User: The target is an HK97 gp10 family phage protein from Lachnospiraceae. Where does this 72-residue minibinder sit on it?

Target sequence: MGDFTVKLSGLKELSDDMEKLISHYPDEVNKSMKKAAREWKKDCDAKMPDSYGTGKGHIKKNWKTETEKGDLGVITKVSVSNQGAHFHWVENGHRKFDFHGHDTGGFVPGKHYAEKTRAEYETKFPEMIQATADRLLKGSNL

Starting binder: MSFEERIEAIEEELVKVLKEAEKAAKKAEKAQGKDEKKYKRLLRRIRSLIREYLILDLQKKYTIFLMNLGNN

Computed backbone of the complex, before any changes:
Amino acid sequence: MGDFTVKLSGLKELSDDMEKLISHYPDEVNKSMKKAAREWKKDCDAKMPDSYGTGKGHIKKNWKTETEKGDLGVITKVSVSNQGAHFHWVENGHRKFDFHGHDTGGFVPGKHYAEKTRAEYETKFPEMIQATADRLLKGSNL
Amino acid sequence: MSFEERIEAIEEELVKVLKEAEKAAKKAEKAQGKDEKKYKRLLRRIRSLIREYLILDLQKKYTIFLMNLGNN
Repeated sequence: MGDFTVKLSGLKELSDDMEKLISHYPDEVNKSMKKAAREWKKDCDAKMPDSYGTGKGHIKKNWKTETEKGDLGVITKVSVSNQGAHFHWVENGHRKFDFHGHDTGGFVPGKHYAEKTRAEYETKFPEMIQATADRLLKGSNL
Repeated sequence: MSFEERIEAIEEELVKVLKEAEKAAKKAEKAQGKDEKKYKRLLRRIRSLIREYLILDLQKKYTIFLMNLGNN
């Protein structure tokens, strides 16, 4: 947020409203992004078979969410990754090897669970953005 | 236009409109009713620009966020 505060009596209420927006912004944005990460993970995980919780590197048990915050306490990065041993092979596809480790020449197509879930969120994120903006604007009378 | 370019354009417009609102407020203190209506109009414009700024800022953040979901 730039600093557009004007020290005139005629603009004081608007400057106060802007200060409220700035003061509420970190908590509202952080809450929204953390919620979106949890919901994205849940939706992506739900596409996977239950057997992935006990097989294929325990993919359903190995989600990791990481956040980084800047000096102002606002999240600068959120990532959701899967640390399961086979996640990248399931997602992206892989060469097919036989029991003896020989390349069969075949390819196992990726399932693209994460890619599909990201595509779904192209429409869900605008709704979340609007909801977060509405809360911030209401809280600051803007 | 990129998010950055659109945000910069709004910042520039905000600076201009704030300066005009300051001038109108001073004239309204001298009891010139026409400038009071102009002042109120400029305040509505400023509120609209702040709302657009907020939406673009959030859109930029969420676009980057989307790219960090499940890439590993």

Advisor: The binder's second helix lies along a largely hydrophobic, helical surface running from target Leu11 and Leu14 past Tyr25 and Ile129 to Trp40. Its tail forms backbone hydrogen bonds with a target strand at Val80. All structures, and all verdicts on stronger or weaker binding, are computed rather than measured. Each design is compared with the reference, the best binder so far.

User: What does T63V do?

Advisor: Binder Thr63, in the second helix, has no steady target contact. The calculation is indifferent to the substitution, so the start remains the reference. Valine finds no partner either, although binder Lys61 gains contacts with target Val29 and Ile75.

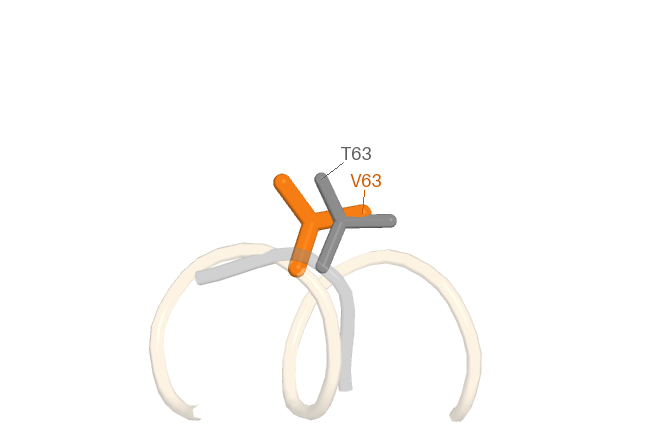
T63V, with no target residue near enough to draw; close-ups show old side chains gray, new ones orange and target residues blue. The close-ups each come from a single predicted structure, whose polar contacts are dashed; a bond that most other predictions lack is treated as absent in the text.

User: And L43I?

Advisor: Leu43, early in the same helix, touches target Leu11. Predicted binding is about the same, and leucine stays. Isoleucine also reaches target Leu14, but binder Tyr39 loses its hydrogen bond to the Leu11 backbone, perhaps an even trade.

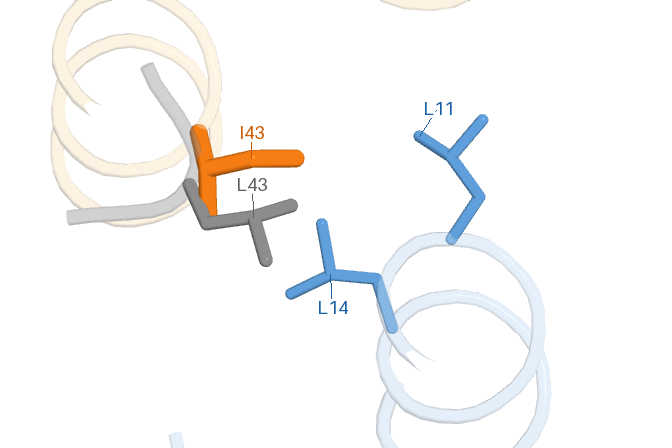
L43I with target Leu11 and Leu14.

User: What about N72H?

Advisor: Asn72, at the binder's tip, only grazes target Ser81, Asn82, Phe87 and His88. The design comes out level and is set aside. Histidine rests against target Arg118, apparently adding little.

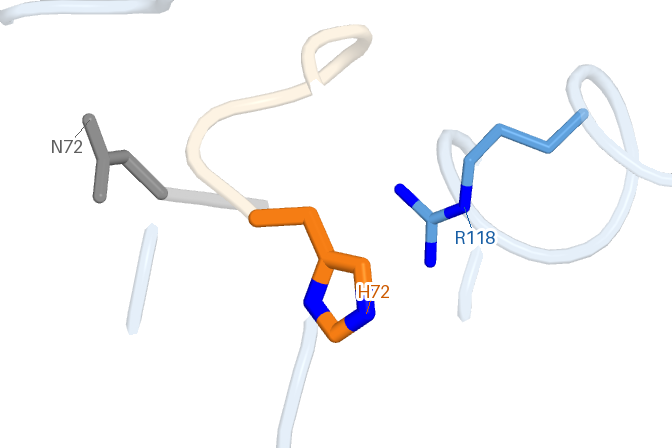
N72H with target Arg118, the old binder overlaid on the new pose.

User: How does Q32K fare?

Advisor: Gln32, in the loop between the binder's helices, makes no lasting target contact. The substitution is favored by the calculation, and this design becomes the reference. Lysine has no steady partner either, so the contacts do not explain the gain.

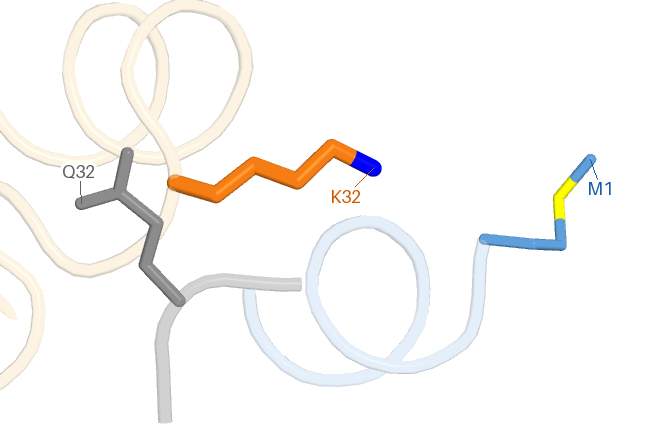
Q32K with target Met1.

User: What happens with R51F?

Advisor: Arg51, in the second helix, touches target Leu137 and hydrogen-bonds to the Leu142 backbone. The calculation strongly disfavors the design. Phenylalanine still meets Leu137 but cannot form that bond, while binder Tyr39 loses target Lys7 and binder Leu43 loses target Gly10. The lost polar interactions may contribute.

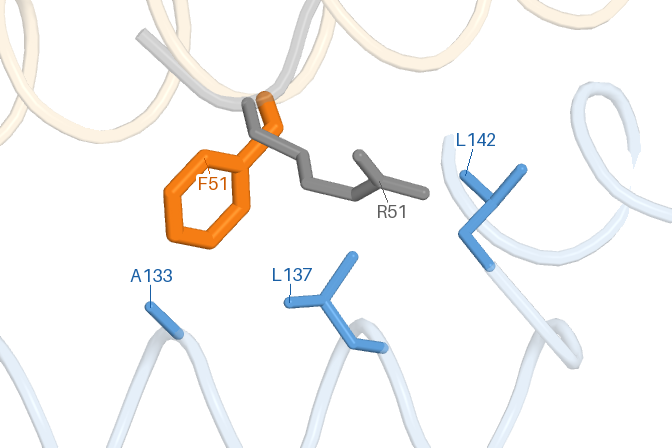
R51F with target Ala133, Leu137 and Leu142.

User: And N72H on the reference carrying Lys32?

Advisor: Here binder Asn72 just brushes target Asn92. The calculation shows no preference, so asparagine stays. Histidine meets target Phe87 and hydrogen-bonds to His88, but contacts at a presumably mobile chain end may be worth little.

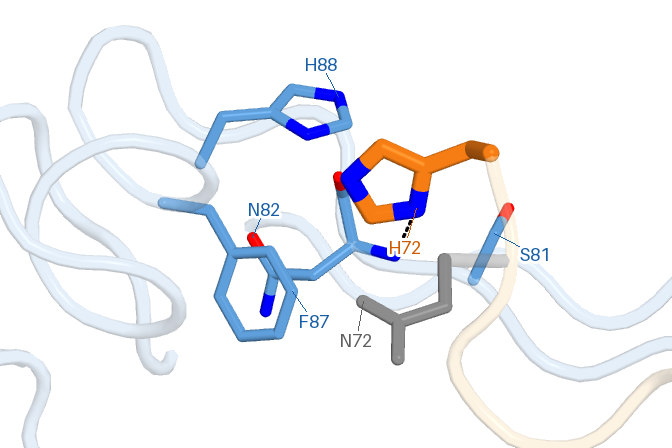
N72H with target Phe87 and His88, the old binder overlaid on the new pose.

User: What does Q59Y do?

Advisor: Gln59, in the second helix, lies against target Ile129. Tyrosine is disfavored by the calculation and is dropped. It keeps Ile129 and adds target Pro126, so the contacts offer no clear reason.

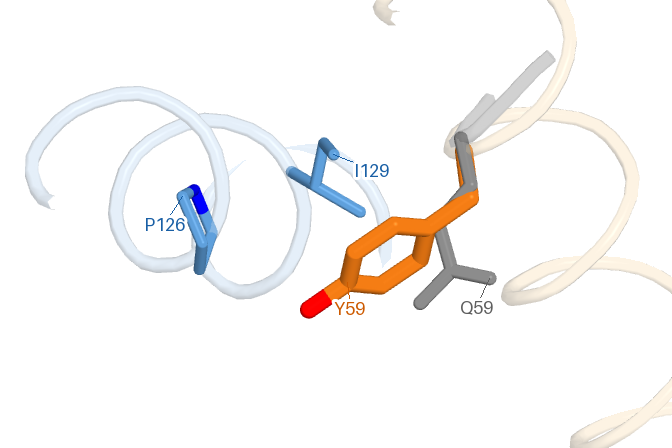
Q59Y with target Pro126 and Ile129.

User: And its neighbor, L58F?

Advisor: Binder Leu58 nestles among target Ile129, Thr132 and Ala133. This design is heavily disfavored. The ring additionally reaches target Tyr25, Val29 and Leu136. Elsewhere, the second helix gains contacts with target Phe4 and Asp134, while binder Ala28, Glu29 and Glu36 lose theirs with target Phe4 or Lys7. The extra bulk probably forces a different fit.

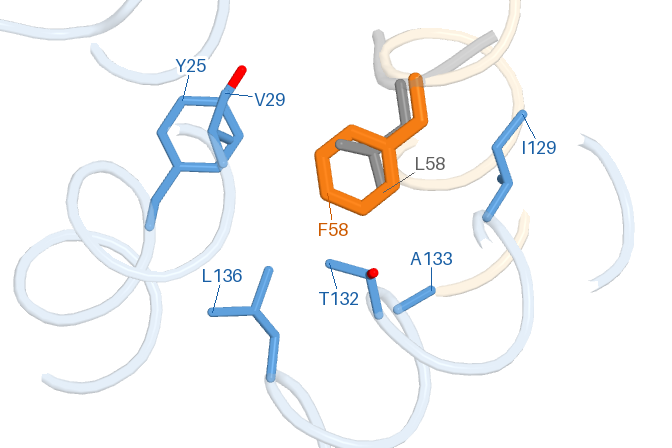
L58F with target Tyr25, Val29, Ile129, Thr132, Ala133 and Leu136.

User: How about K61F?

Advisor: Lys61, in the second helix, stretches across target Tyr25, Val29 and Met33. The calculation disfavors the substitution. Phenylalanine retains only Tyr25, and binder Asp57 no longer rests against that residue. A rigid ring seems less able to follow this surface than a long, flexible chain.

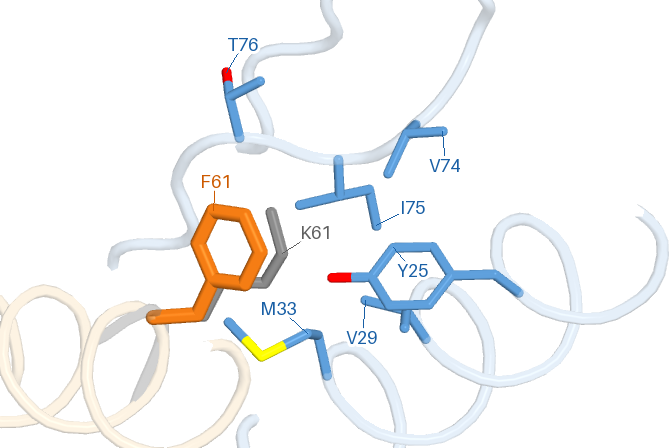
K61F with target Tyr25, Val29, Met33 and Ile75.

User: What comes of Y39W?

Advisor: Tyr39, near the start of the second helix, touches target Lys7 and Leu11 and hydrogen-bonds to their backbones. Tryptophan is disfavored. It contacts both, plus target Gly10, but forms neither bond, suggesting that the tyrosine hydroxyl matters. Binder Arg51 also loses its bond to target Leu142.

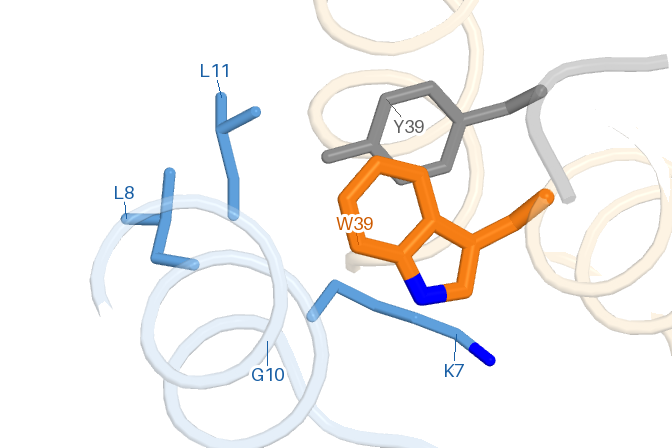
Y39W with target Lys7, Leu8, Gly10 and Leu11.

User: And Q59N?

Advisor: Binder Gln59 contacts target Ile129, and the calculation disfavors replacing it with asparagine. The amide remains, but the side chain is one carbon shorter and scarcely reaches Ile129, which may be the cost.

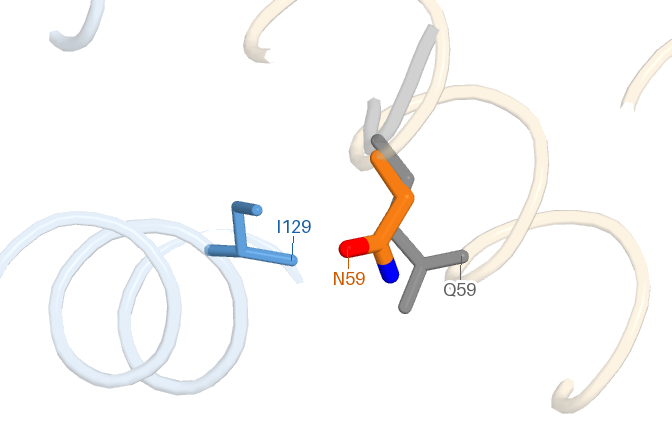
Q59N with target Ile129.

User: What does A28E do?

Advisor: Ala28, in the binder's first helix, sits against target Lys7. The design is disfavored by the calculation. Although glutamate could in principle pair with lysine, it makes no steady target contact. Binder Tyr39 loses its bond to target Leu11, and binder Leu43 trades target Gly10 and Leu11 for Leu14. A larger, charged residue may unsettle this end.

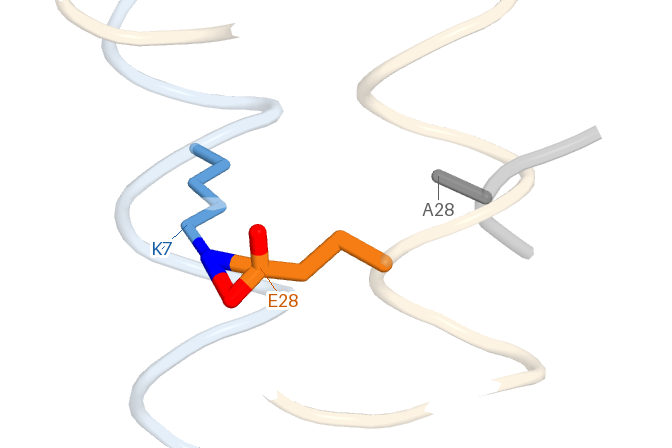
A28E with target Lys7.

User: How does L69F fare?

Advisor: Leu69, in the binder's tail, touches target Trp40, Val80, Arg118 and Phe125, and its backbone hydrogen-bonds to Arg118. The substitution is disfavored by a wide margin. Phenylalanine keeps only Trp40, moving to target Trp63, Ser81, Phe87 and Ala114, and distant contacts with target Phe4 and Lys7 are lost. The ring likely cannot fit leucine's pocket.

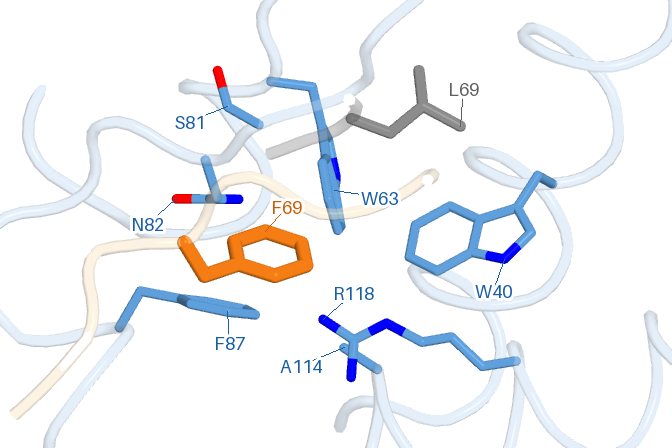
L69F with target Trp40, Trp63, Phe87 and Arg118, the old binder overlaid on the new pose.

User: And G70S beside it?

Advisor: Binder Gly70 makes a backbone hydrogen bond with target Val80. The computed outcome is essentially unchanged, so glycine stays. Serine preserves the bond and touches target Trp40 and Phe87, amid mixed gains and losses elsewhere. The backbone pairing may matter more than this small side chain.

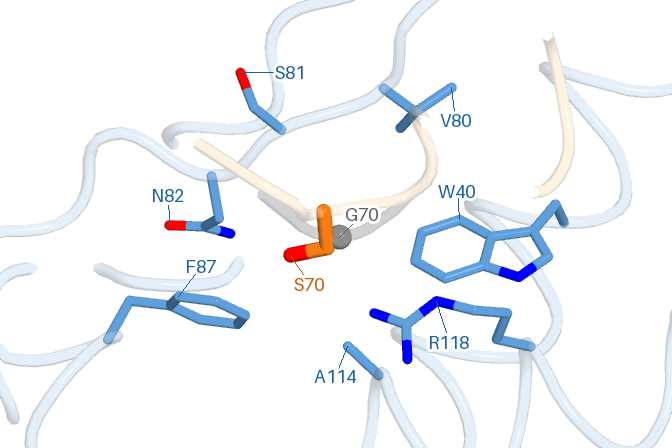
G70S with target Trp40, Val80 and Phe87.

User: What about Q59L?

Advisor: The reference still has Gln59 against target Ile129. Leucine is disfavored by the calculation. It maintains that contact, though binder Glu36 loses target Lys7. Together with tyrosine and asparagine, this suggests that glutamine's combination of length and polarity suits the position.

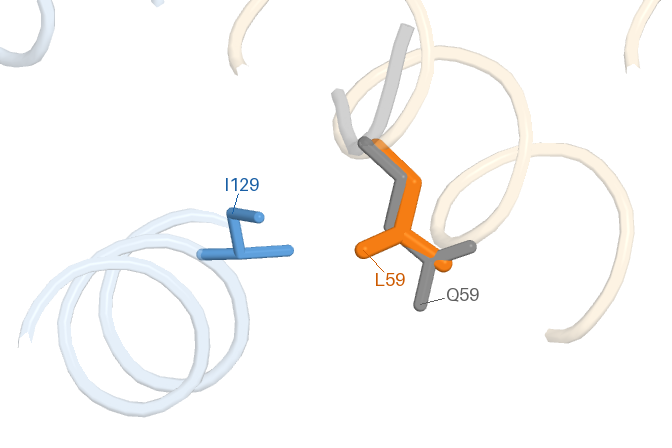
Q59L with target Ile129.

User: What happens with L54W?

Advisor: Leu54, midway along the second helix, contacts target Tyr25, Ala133, Leu136 and Leu137. The calculation disfavors this design. Tryptophan keeps Tyr25 and reaches target Leu21 but abandons the others. It is probably too large for the space, and contacts gained elsewhere do not appear to compensate.

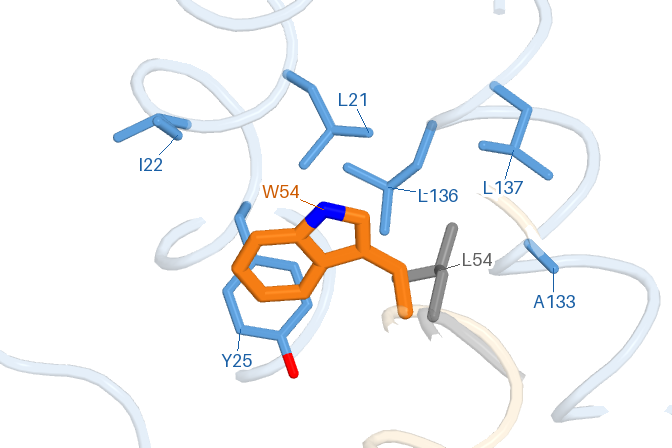
L54W with target Leu21, Tyr25, Ala133, Leu136 and Leu137.

User: And F65M?

Advisor: Phe65, late in the second helix, sits among target Met33, Ala36, Ala37, Val78 and Phe125. The calculation strongly favors methionine, which joins Lys32 in a new reference. It touches the same residues, so its flexibility may let the binder settle more comfortably. Binder Arg6 gains a salt bridge with target Glu122, and binder Leu18 meets target Asp3 and Phe4. Binder Ala28, Glu29 and Glu36 lose target Phe4 or Lys7, as with L58F and L69F, so those losses alone are unlikely to explain the earlier outcomes.

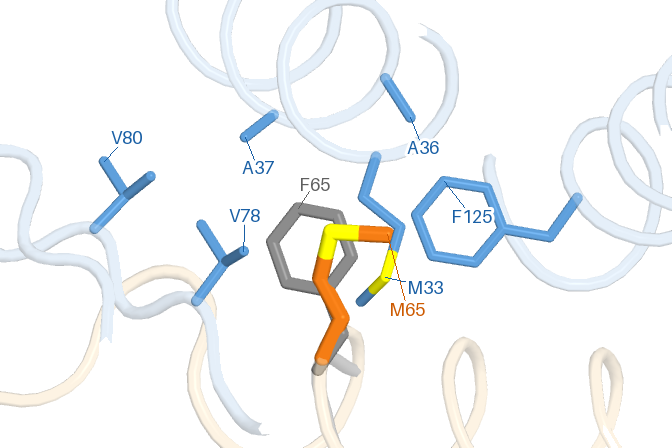
F65M with target Met33, Ala36, Ala37, Val78 and Phe125.

User: What does K61R do?

Advisor: Binder Lys61 now touches target Tyr25, Val29 and Met33 and hydrogen-bonds to the Ile75 backbone. Arginine is neither favored nor disfavored, so lysine stays. It gives up Val29, keeps the rest and adds a hydrogen bond to Tyr25, while binder Asp57 loses target Met1. Either long, positively charged side chain seems to serve.

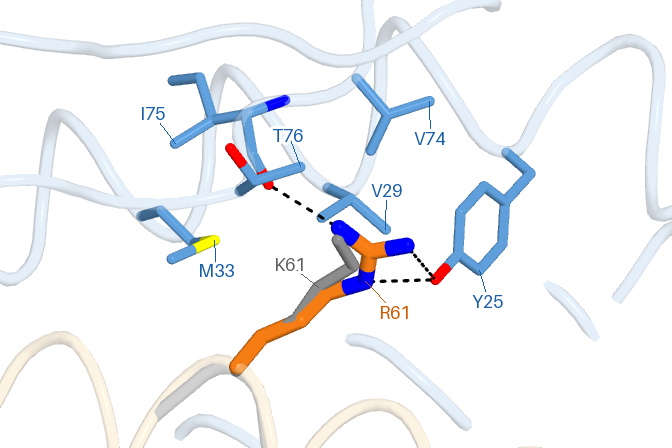
K61R with target Tyr25, Val29, Met33 and Ile75.

User: Which design is best overall?

Advisor: Q32K/F65M, which the calculation favors far above the start, with a confidently predicted interface.

Its sequence: MSFEERIEAIEEELVKVLKEAEKAAKKAEKAKGKDEKKYKRLLRRIRSLIREYLILDLQKKYTIMLMNLGNN

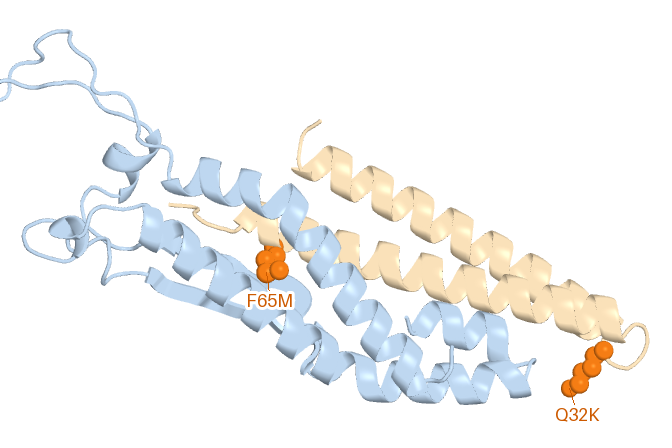
The final complex, with the target pale blue, the binder pale orange and the Q32K/F65M side chains as orange spheres.

User: What does this target want from a binder?

Advisor: The predictions favor a helix and tail with moderately sized hydrophobic side chains: leucine at binder positions 54, 58 and 69, and flexible methionine at 65, facing target Met33, Val78 and Phe125. Larger aromatics at 54, 58 and 69 are disfavored, even where they touch more of the target.

Around that core, they favor binder Tyr39 for hydrogen bonding, small Ala28, Gln59, lysine or arginine at 61, and Arg51, although its bond to target Leu142 is absent from the final model. Binder Lys32 is favored for reasons the contacts leave open. The tail pairs with target Val80 through its backbone, and the added side-chain contacts at binder positions 70 and 72 bring no predicted gain. The substitutions to avoid are those that crowd the core, put glutamate at 28, or replace the long polar side chains at 51, 59 and 61 with rings.